Nanobody substitutions against an AlpA family phage regulatory protein

Target, an AlpA family phage regulatory protein: MEPTTRKLHNLKTVSSLLDMSAPTIYRRIKNDPNFPKPHLVGGNNFWTDAQINDYIERIESGCYSS

Starting nanobody, numbered sequentially along the chain: QVQLQESGGGLVQAGGSLRLSCAASGSFSSLIYMGWYRQAPGKEREQVAGIDSGGGTDYADSVKGRFTISRDNDTVYLQMNSLKPEDTAVYYCAALDELGYGPDDDFDYWGQGTQVTVSS

A model of the two together, with the target as the first chain:
């Protein structure tokens, strides 16, 4: 398996990758300091691969707490 | 109680433009995210565009470059250009309240919807 290169993900992709709806994502942004916050790029919100992968890894390892 | 009031829908020919507005009123705290969703007959409701309190936007792939969401405090707008028959749907405004009681996977408030019909 080739490693994931650096990509920017929009809300739709993040929603699919995390299986979370837009309201869930935005509630997590507000209420969970460990939830990745988007970067504003050209007027649109994006998340980096690193942000998403790090979040998933924290969940897999059990290190995540809200 | 909180109300979202959509306006600006209607009938337009393909290639035309419409501008939707949605104004929030009532006893909400802070609307941290507002968006537009649409539902065509026989289809599931799908996201069209959204905007957060910091001005960050998101768009469905099918509308990017044609639709522009904008926001002035608690009123959200959707400028729809280069409209296609497949954009025909009921368009709903939705909002997430910072202190809302809604389900984790749903918005706190929904508007009643406004019909957009694009004829070929």

All structures and outcomes here were predicted by computation, and none was measured experimentally.

Trial 1, D58F/L96I/E98W, ranked lower than the starting design, the first reference. Binder D58 had rested against target L11, L96 against target P23, Y26 and R27, and E98 had formed a salt bridge with target K30. Tryptophan cannot supply that charge, but the variant could not be placed reliably, so the cause stayed unclear.

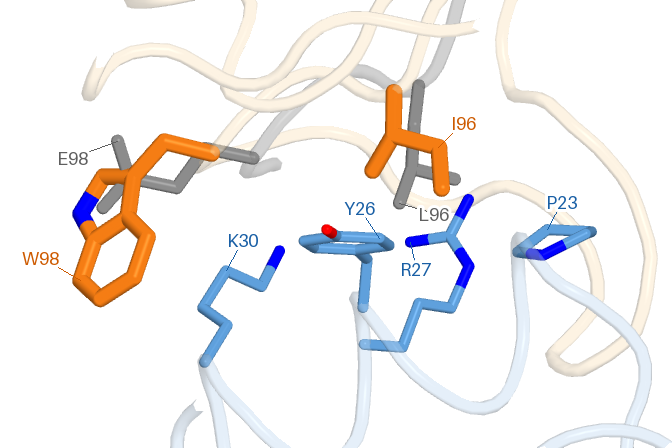
L96I and E98W near target P23, Y26, R27 and K30, with old side chains gray, new ones orange and target residues blue. In every panel, a dashed line is a polar contact in that particular model; only those that persist from model to model count as bonds in the text.

In trial 2, Y33I/L96Y/G102N was predicted to diminish binding. Y33 in CDR1 and L96 in CDR3 had both leaned on target Y26, while G102 only grazed target R27. No dependable pose emerged, though reshaping two neighbors of Y26 at once may have spoiled the fit.

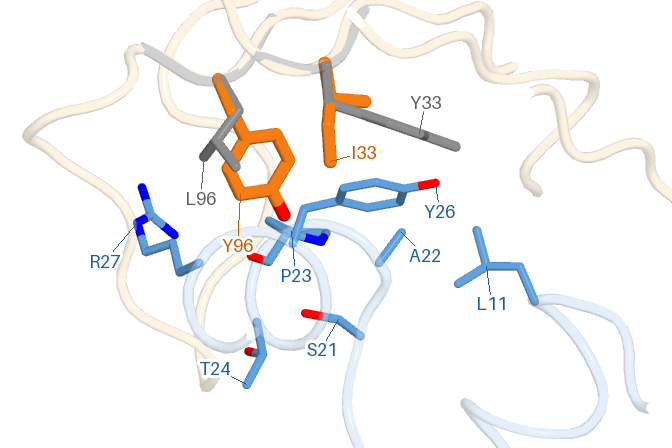
Y33I and L96Y, overlaid on the earlier pose, near target P23, Y26 and R27.

With G55L/D105L/D106W in trial 3, the modelled interaction got weaker. G55 had brushed target G43, and the two CDR3 aspartates had made backbone hydrogen bonds to target S21 and R27. Bulky hydrophobic replacements might have disturbed this polar loop, but the pose was too uncertain to tell.

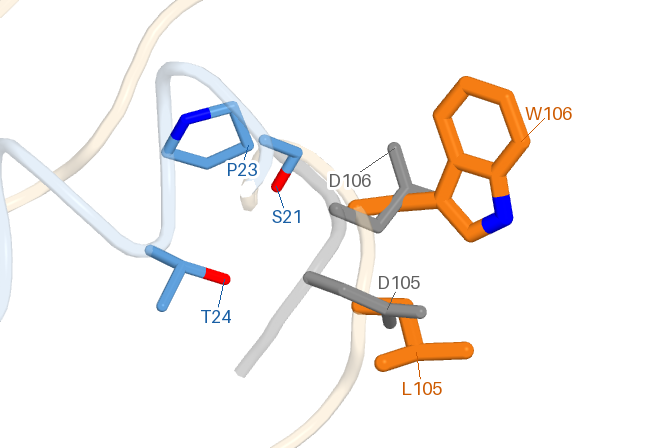
D105L and D106W, overlaid on the earlier pose, near target S21, P23 and T24.

Trial 4's T57N, in CDR2, was predicted to be tolerated, with no real gain. Asparagine kept threonine's hydrogen bonds to target G43 but lacked those to target N44 and N45, suggesting that not all were essential. The reference stayed unchanged.

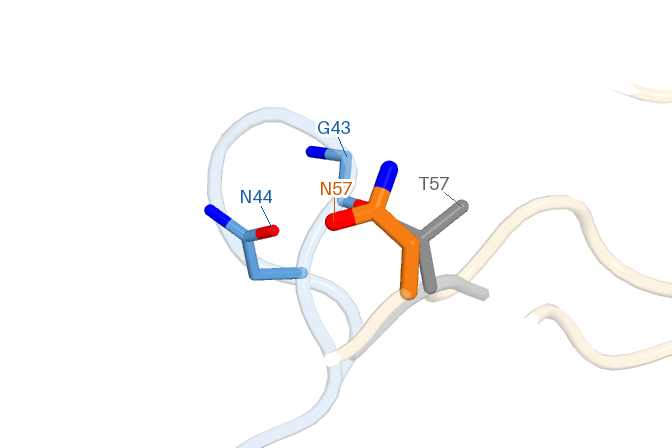
T57N beside target G43 and N44.

P103E, in trial 5, ranked about level with the reference and was not kept. Proline's backbone hydrogen bond to target R27 disappeared, as did a bond from binder D104 to target T24. Glutamate found no lasting partner despite the target's arginines.

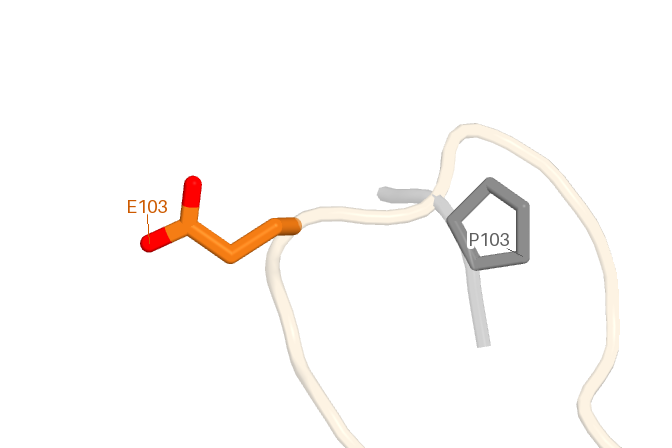
P103E, with the old binder overlaid on the new pose and no target residue close enough to draw.

In trial 6, P103A left predicted binding essentially unchanged and was also set aside. Alanine preserved the backbone bond to target R27. With trial 5, this suggested that the side chain at this CDR3 position mattered little.

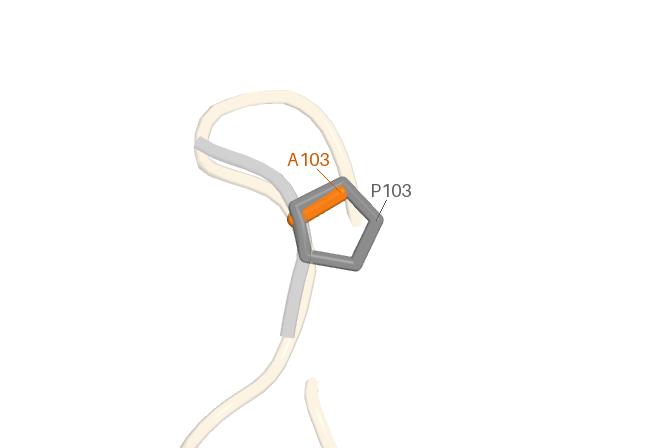
P103A, with no target residue close enough to draw.

Trial 7 combined D104N/D105I/D108N, and predicted binding was weaker. Binder D104 had hydrogen-bonded to target T24 and R27 and formed a salt bridge with R28. Binder D105 had bonded to target S21, and D108 had paired with target R27. The new placement was unreliable, but removing three negative charges from a loop facing arginines was a plausible cause.

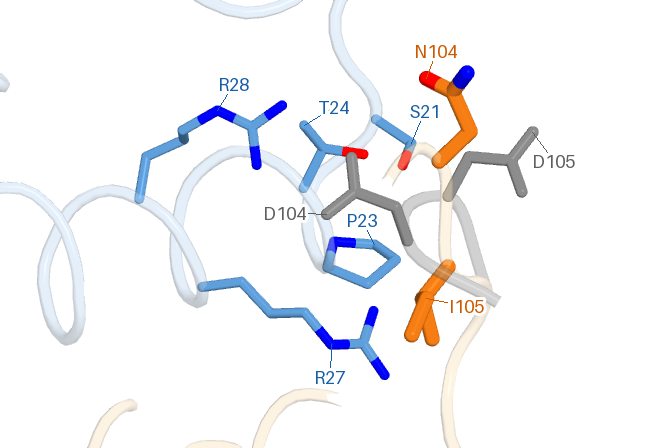
D104N and D105I, overlaid on the earlier pose, near target S21, T24, R27 and R28.

G56D/G102A/D105E ranked lower in trial 8. Binder G56 had lain lightly against target L40, G43 and N45, G102 near target R27, and D105 at target S21. Replacing glycines can crowd or stiffen a loop, although without a trustworthy pose this remained conjecture.

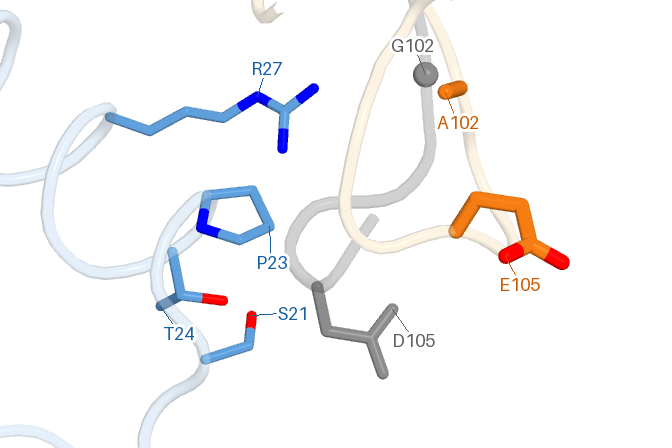
D105E and G102A, overlaid on the earlier pose, near target S21, T24 and R27.

Trial 9, G54D/T57V/D58F, was predicted to boost binding and became the reference. Within CDR2, D54 just reached target L40, where glycine had made no stable contact. V57 retained the backbone pairing with target G43 and N45, and rested against N44 instead of hydrogen-bonding to it. Valine favors an extended backbone, which may have suited this pairing. F58 spread beyond target L11 to N10 and K12. No single substitution could be credited.

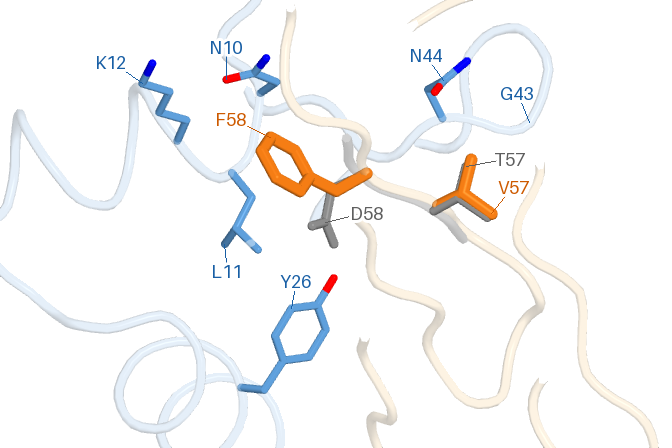
T57V and D58F near target N10, L11, K12, G43 and N44.

In trial 10, L96I alone was predicted to be severely damaging. Isoleucine still touched target P23, Y26 and R27, while binder D104 settled against target T24 and binder D105 lost its bond to target S21. Branching closer to the backbone may have shifted CDR3, though these modest changes hardly explained so large a drop.

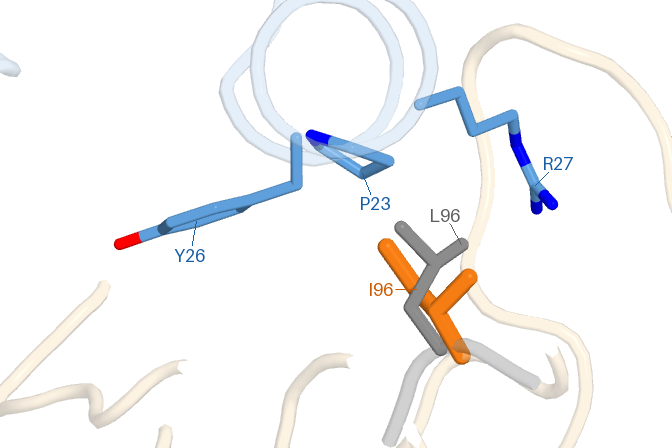
L96I against target P23, Y26 and R27.

The modelled interaction got much weaker with I32F/Y33I/D105T in trial 11. Binder I32 had lain against target K30, Y33 against target Y26, and D105 had bonded to target S21. The variant had no convincing placement. As in trial 2, an aromatic ring beside Y26 was removed, but never in isolation.

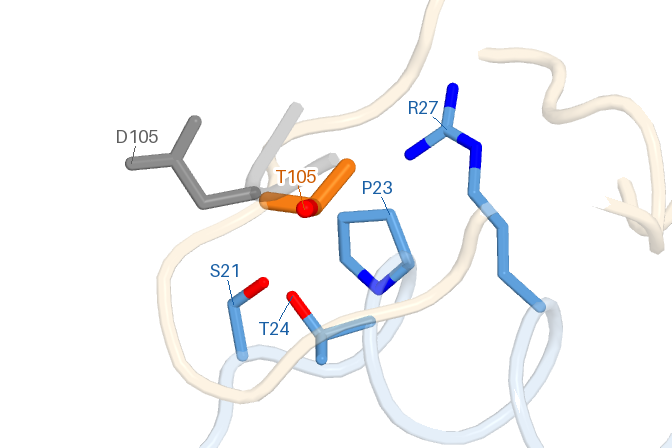
D105T, overlaid on the earlier pose, near target S21, P23, T24 and R27.

F107Y, in trial 12, ranked higher and was carried into the reference. Both rings at this CDR3 position sat against target P23, a common pairing of aromatic and proline. The added hydroxyl made no identified hydrogen bond, so the contacts left the gain unexplained.

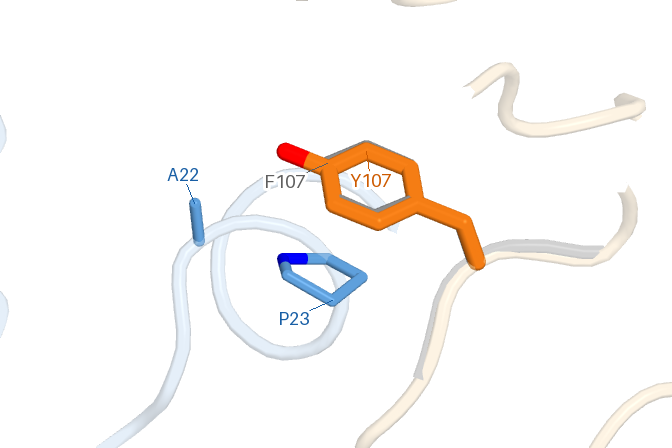
F107Y beside target A22 and P23.

For G56D/F58I/L96I in trial 13, predicted binding was far weaker. The substitutions altered binder residues facing target G43, L11 and Y26, respectively, and their new contacts could not be established. L96I had been costly by itself and might have sufficed here.

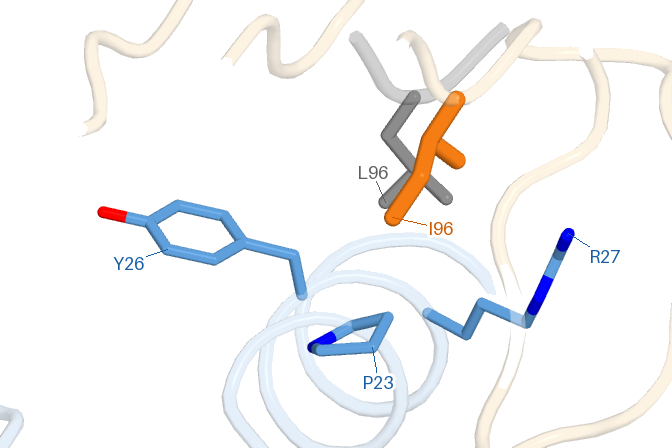
L96I with target P23, Y26 and R27.

Trial 14, Y59W, ranked far lower. The CDR2 tyrosine had only skimmed target N10 and N44, and tryptophan kept just the faint contact with N44. That small loss did not account for the result; the larger ring may have fitted poorly within the nanobody itself.

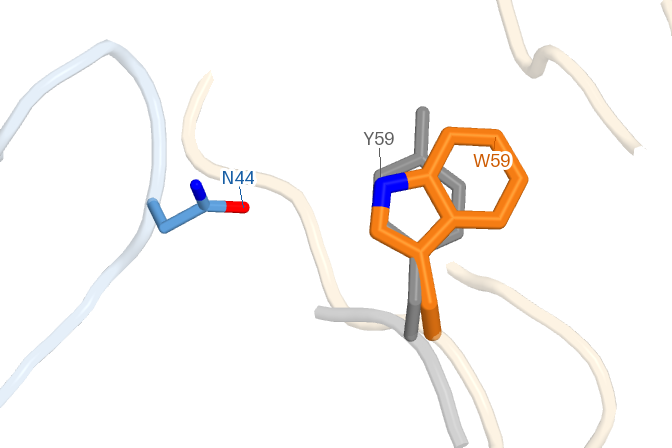
Y59W beside target N44.

In trial 15, Y33R/G55K/G56E was predicted to diminish binding sharply. It put charges in place of the binder's ring at target Y26 and two glycines near target G43. No pose was credible, though arginine could have been unwelcome near target R27 and K30.

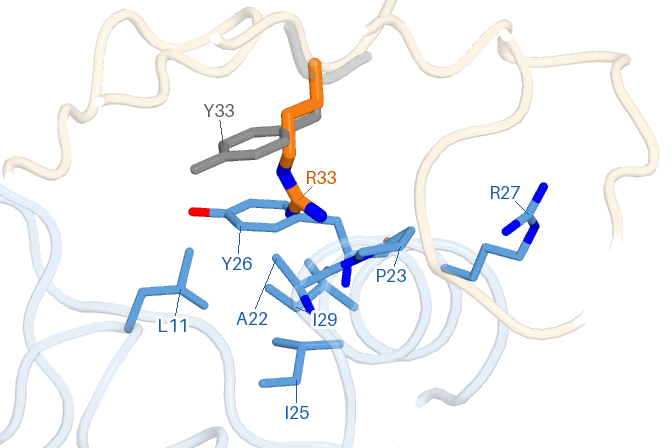
Y33R, overlaid on the earlier pose, near target P23, Y26 and R27.

With G56L in trial 16, the modelled interaction became much weaker. Leucine met target P38 instead of glycine's neighbors L40, G43 and N45. Binder D52 lost target Y26 and N45, and V57 lost its backbone pairing with G43. New bonds from binder S53 and D54 to target K30, and from V57 to N45, did not compensate. The added bulk apparently displaced CDR2.

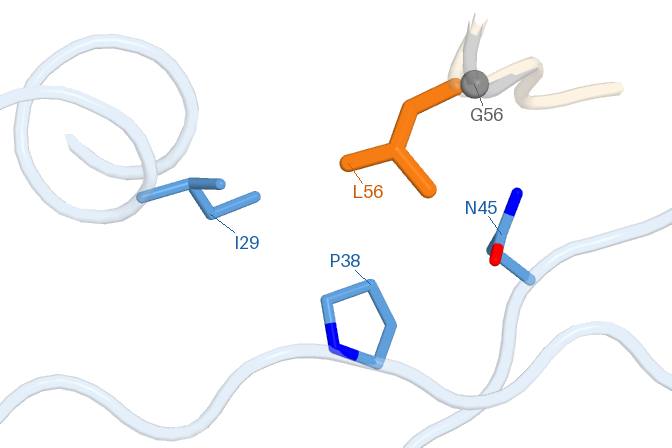
G56L near target I29, P38 and N45, with the old binder overlaid on the new pose.

D52V, in trial 17, was predicted to be highly damaging. Valine still touched target Y26 but could not make aspartate's hydrogen bond to target N45. Binder V57 lost its pairing with target G43 and its contact with N44, and F58 lost target N10. Binder I32, Q47 and D54 gained contacts with target R27, Y26 and K30, respectively. As in trial 16, this suggested a shifted CDR2, with D52 normally serving as an anchor.

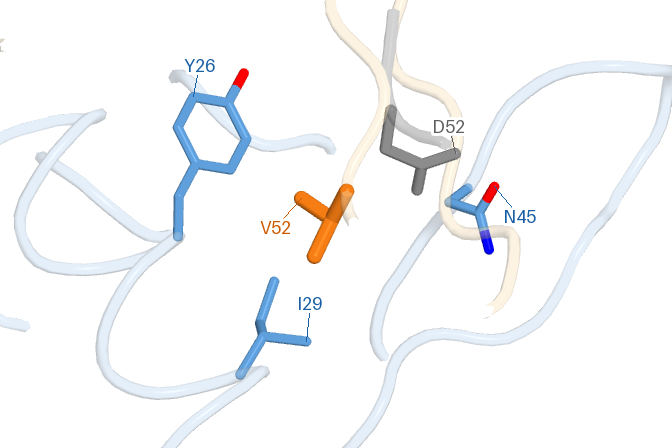
D52V among target Y26, I29 and N45.

Trial 18, F58D, was predicted to be advantageous and became the reference. Restoring the original aspartate gave up close contact with target N10 and K12, kept L11, and added a hydrogen bond to target Y26. That bond may have outweighed the broader contact, and the result suggested that trial 9 had gained through G54D, T57V or both.

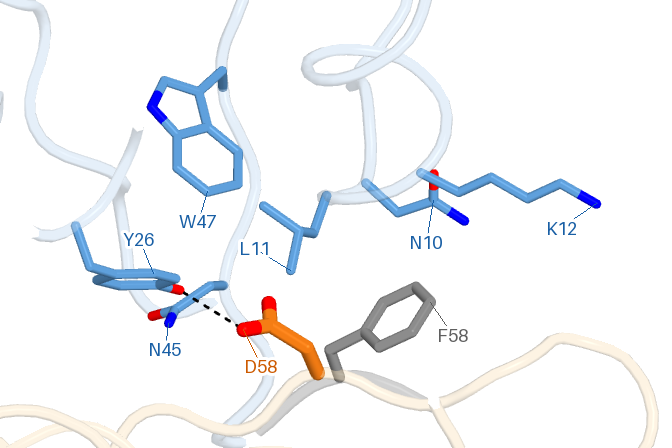
F58D near target N10, L11, K12 and Y26.

The best design carried G54D/T57V/F107Y, ranked far higher than the start and had a confidently predicted interface: QVQLQESGGGLVQAGGSLRLSCAASGSFSSLIYMGWYRQAPGKEREQVAGIDSDGGVDYADSVKGRFTISRDNDTVYLQMNSLKPEDTAVYYCAALDELGYGPDDDYDYWGQGTQVTVSS

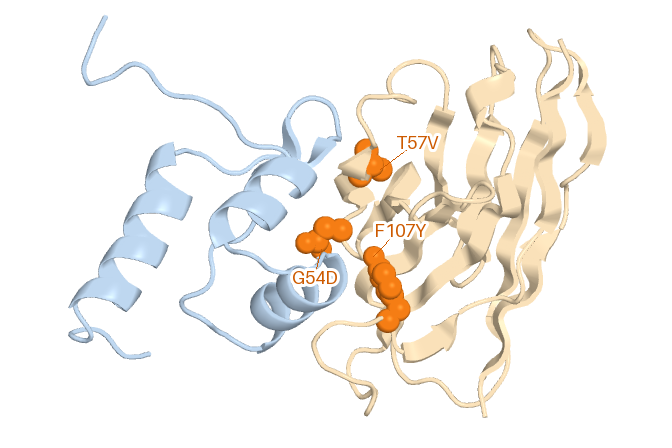
The final complex, with the target pale blue, the binder pale orange and side chains that differ from the start as orange spheres.

Overall, the predictions favored a close fit around target P23, Y26 and R27, supplied by binder Y33 and L96, with tyrosine preferred to phenylalanine at 107. They also favored keeping CDR3 acidic, with D104 and D108 facing target R28 and R27, although these were only changed together. In CDR2, the preferred arrangement had D52 bonding to target N45, glycine at 56, V57 pairing through its backbone with target G43 and N45, and D58 bonding to target Y26. Binder position 103 accepted alanine or glutamate. The clearest things to avoid were isoleucine at 96, valine at 52, leucine at 56 and tryptophan at 59, each of which alone greatly weakened predicted binding.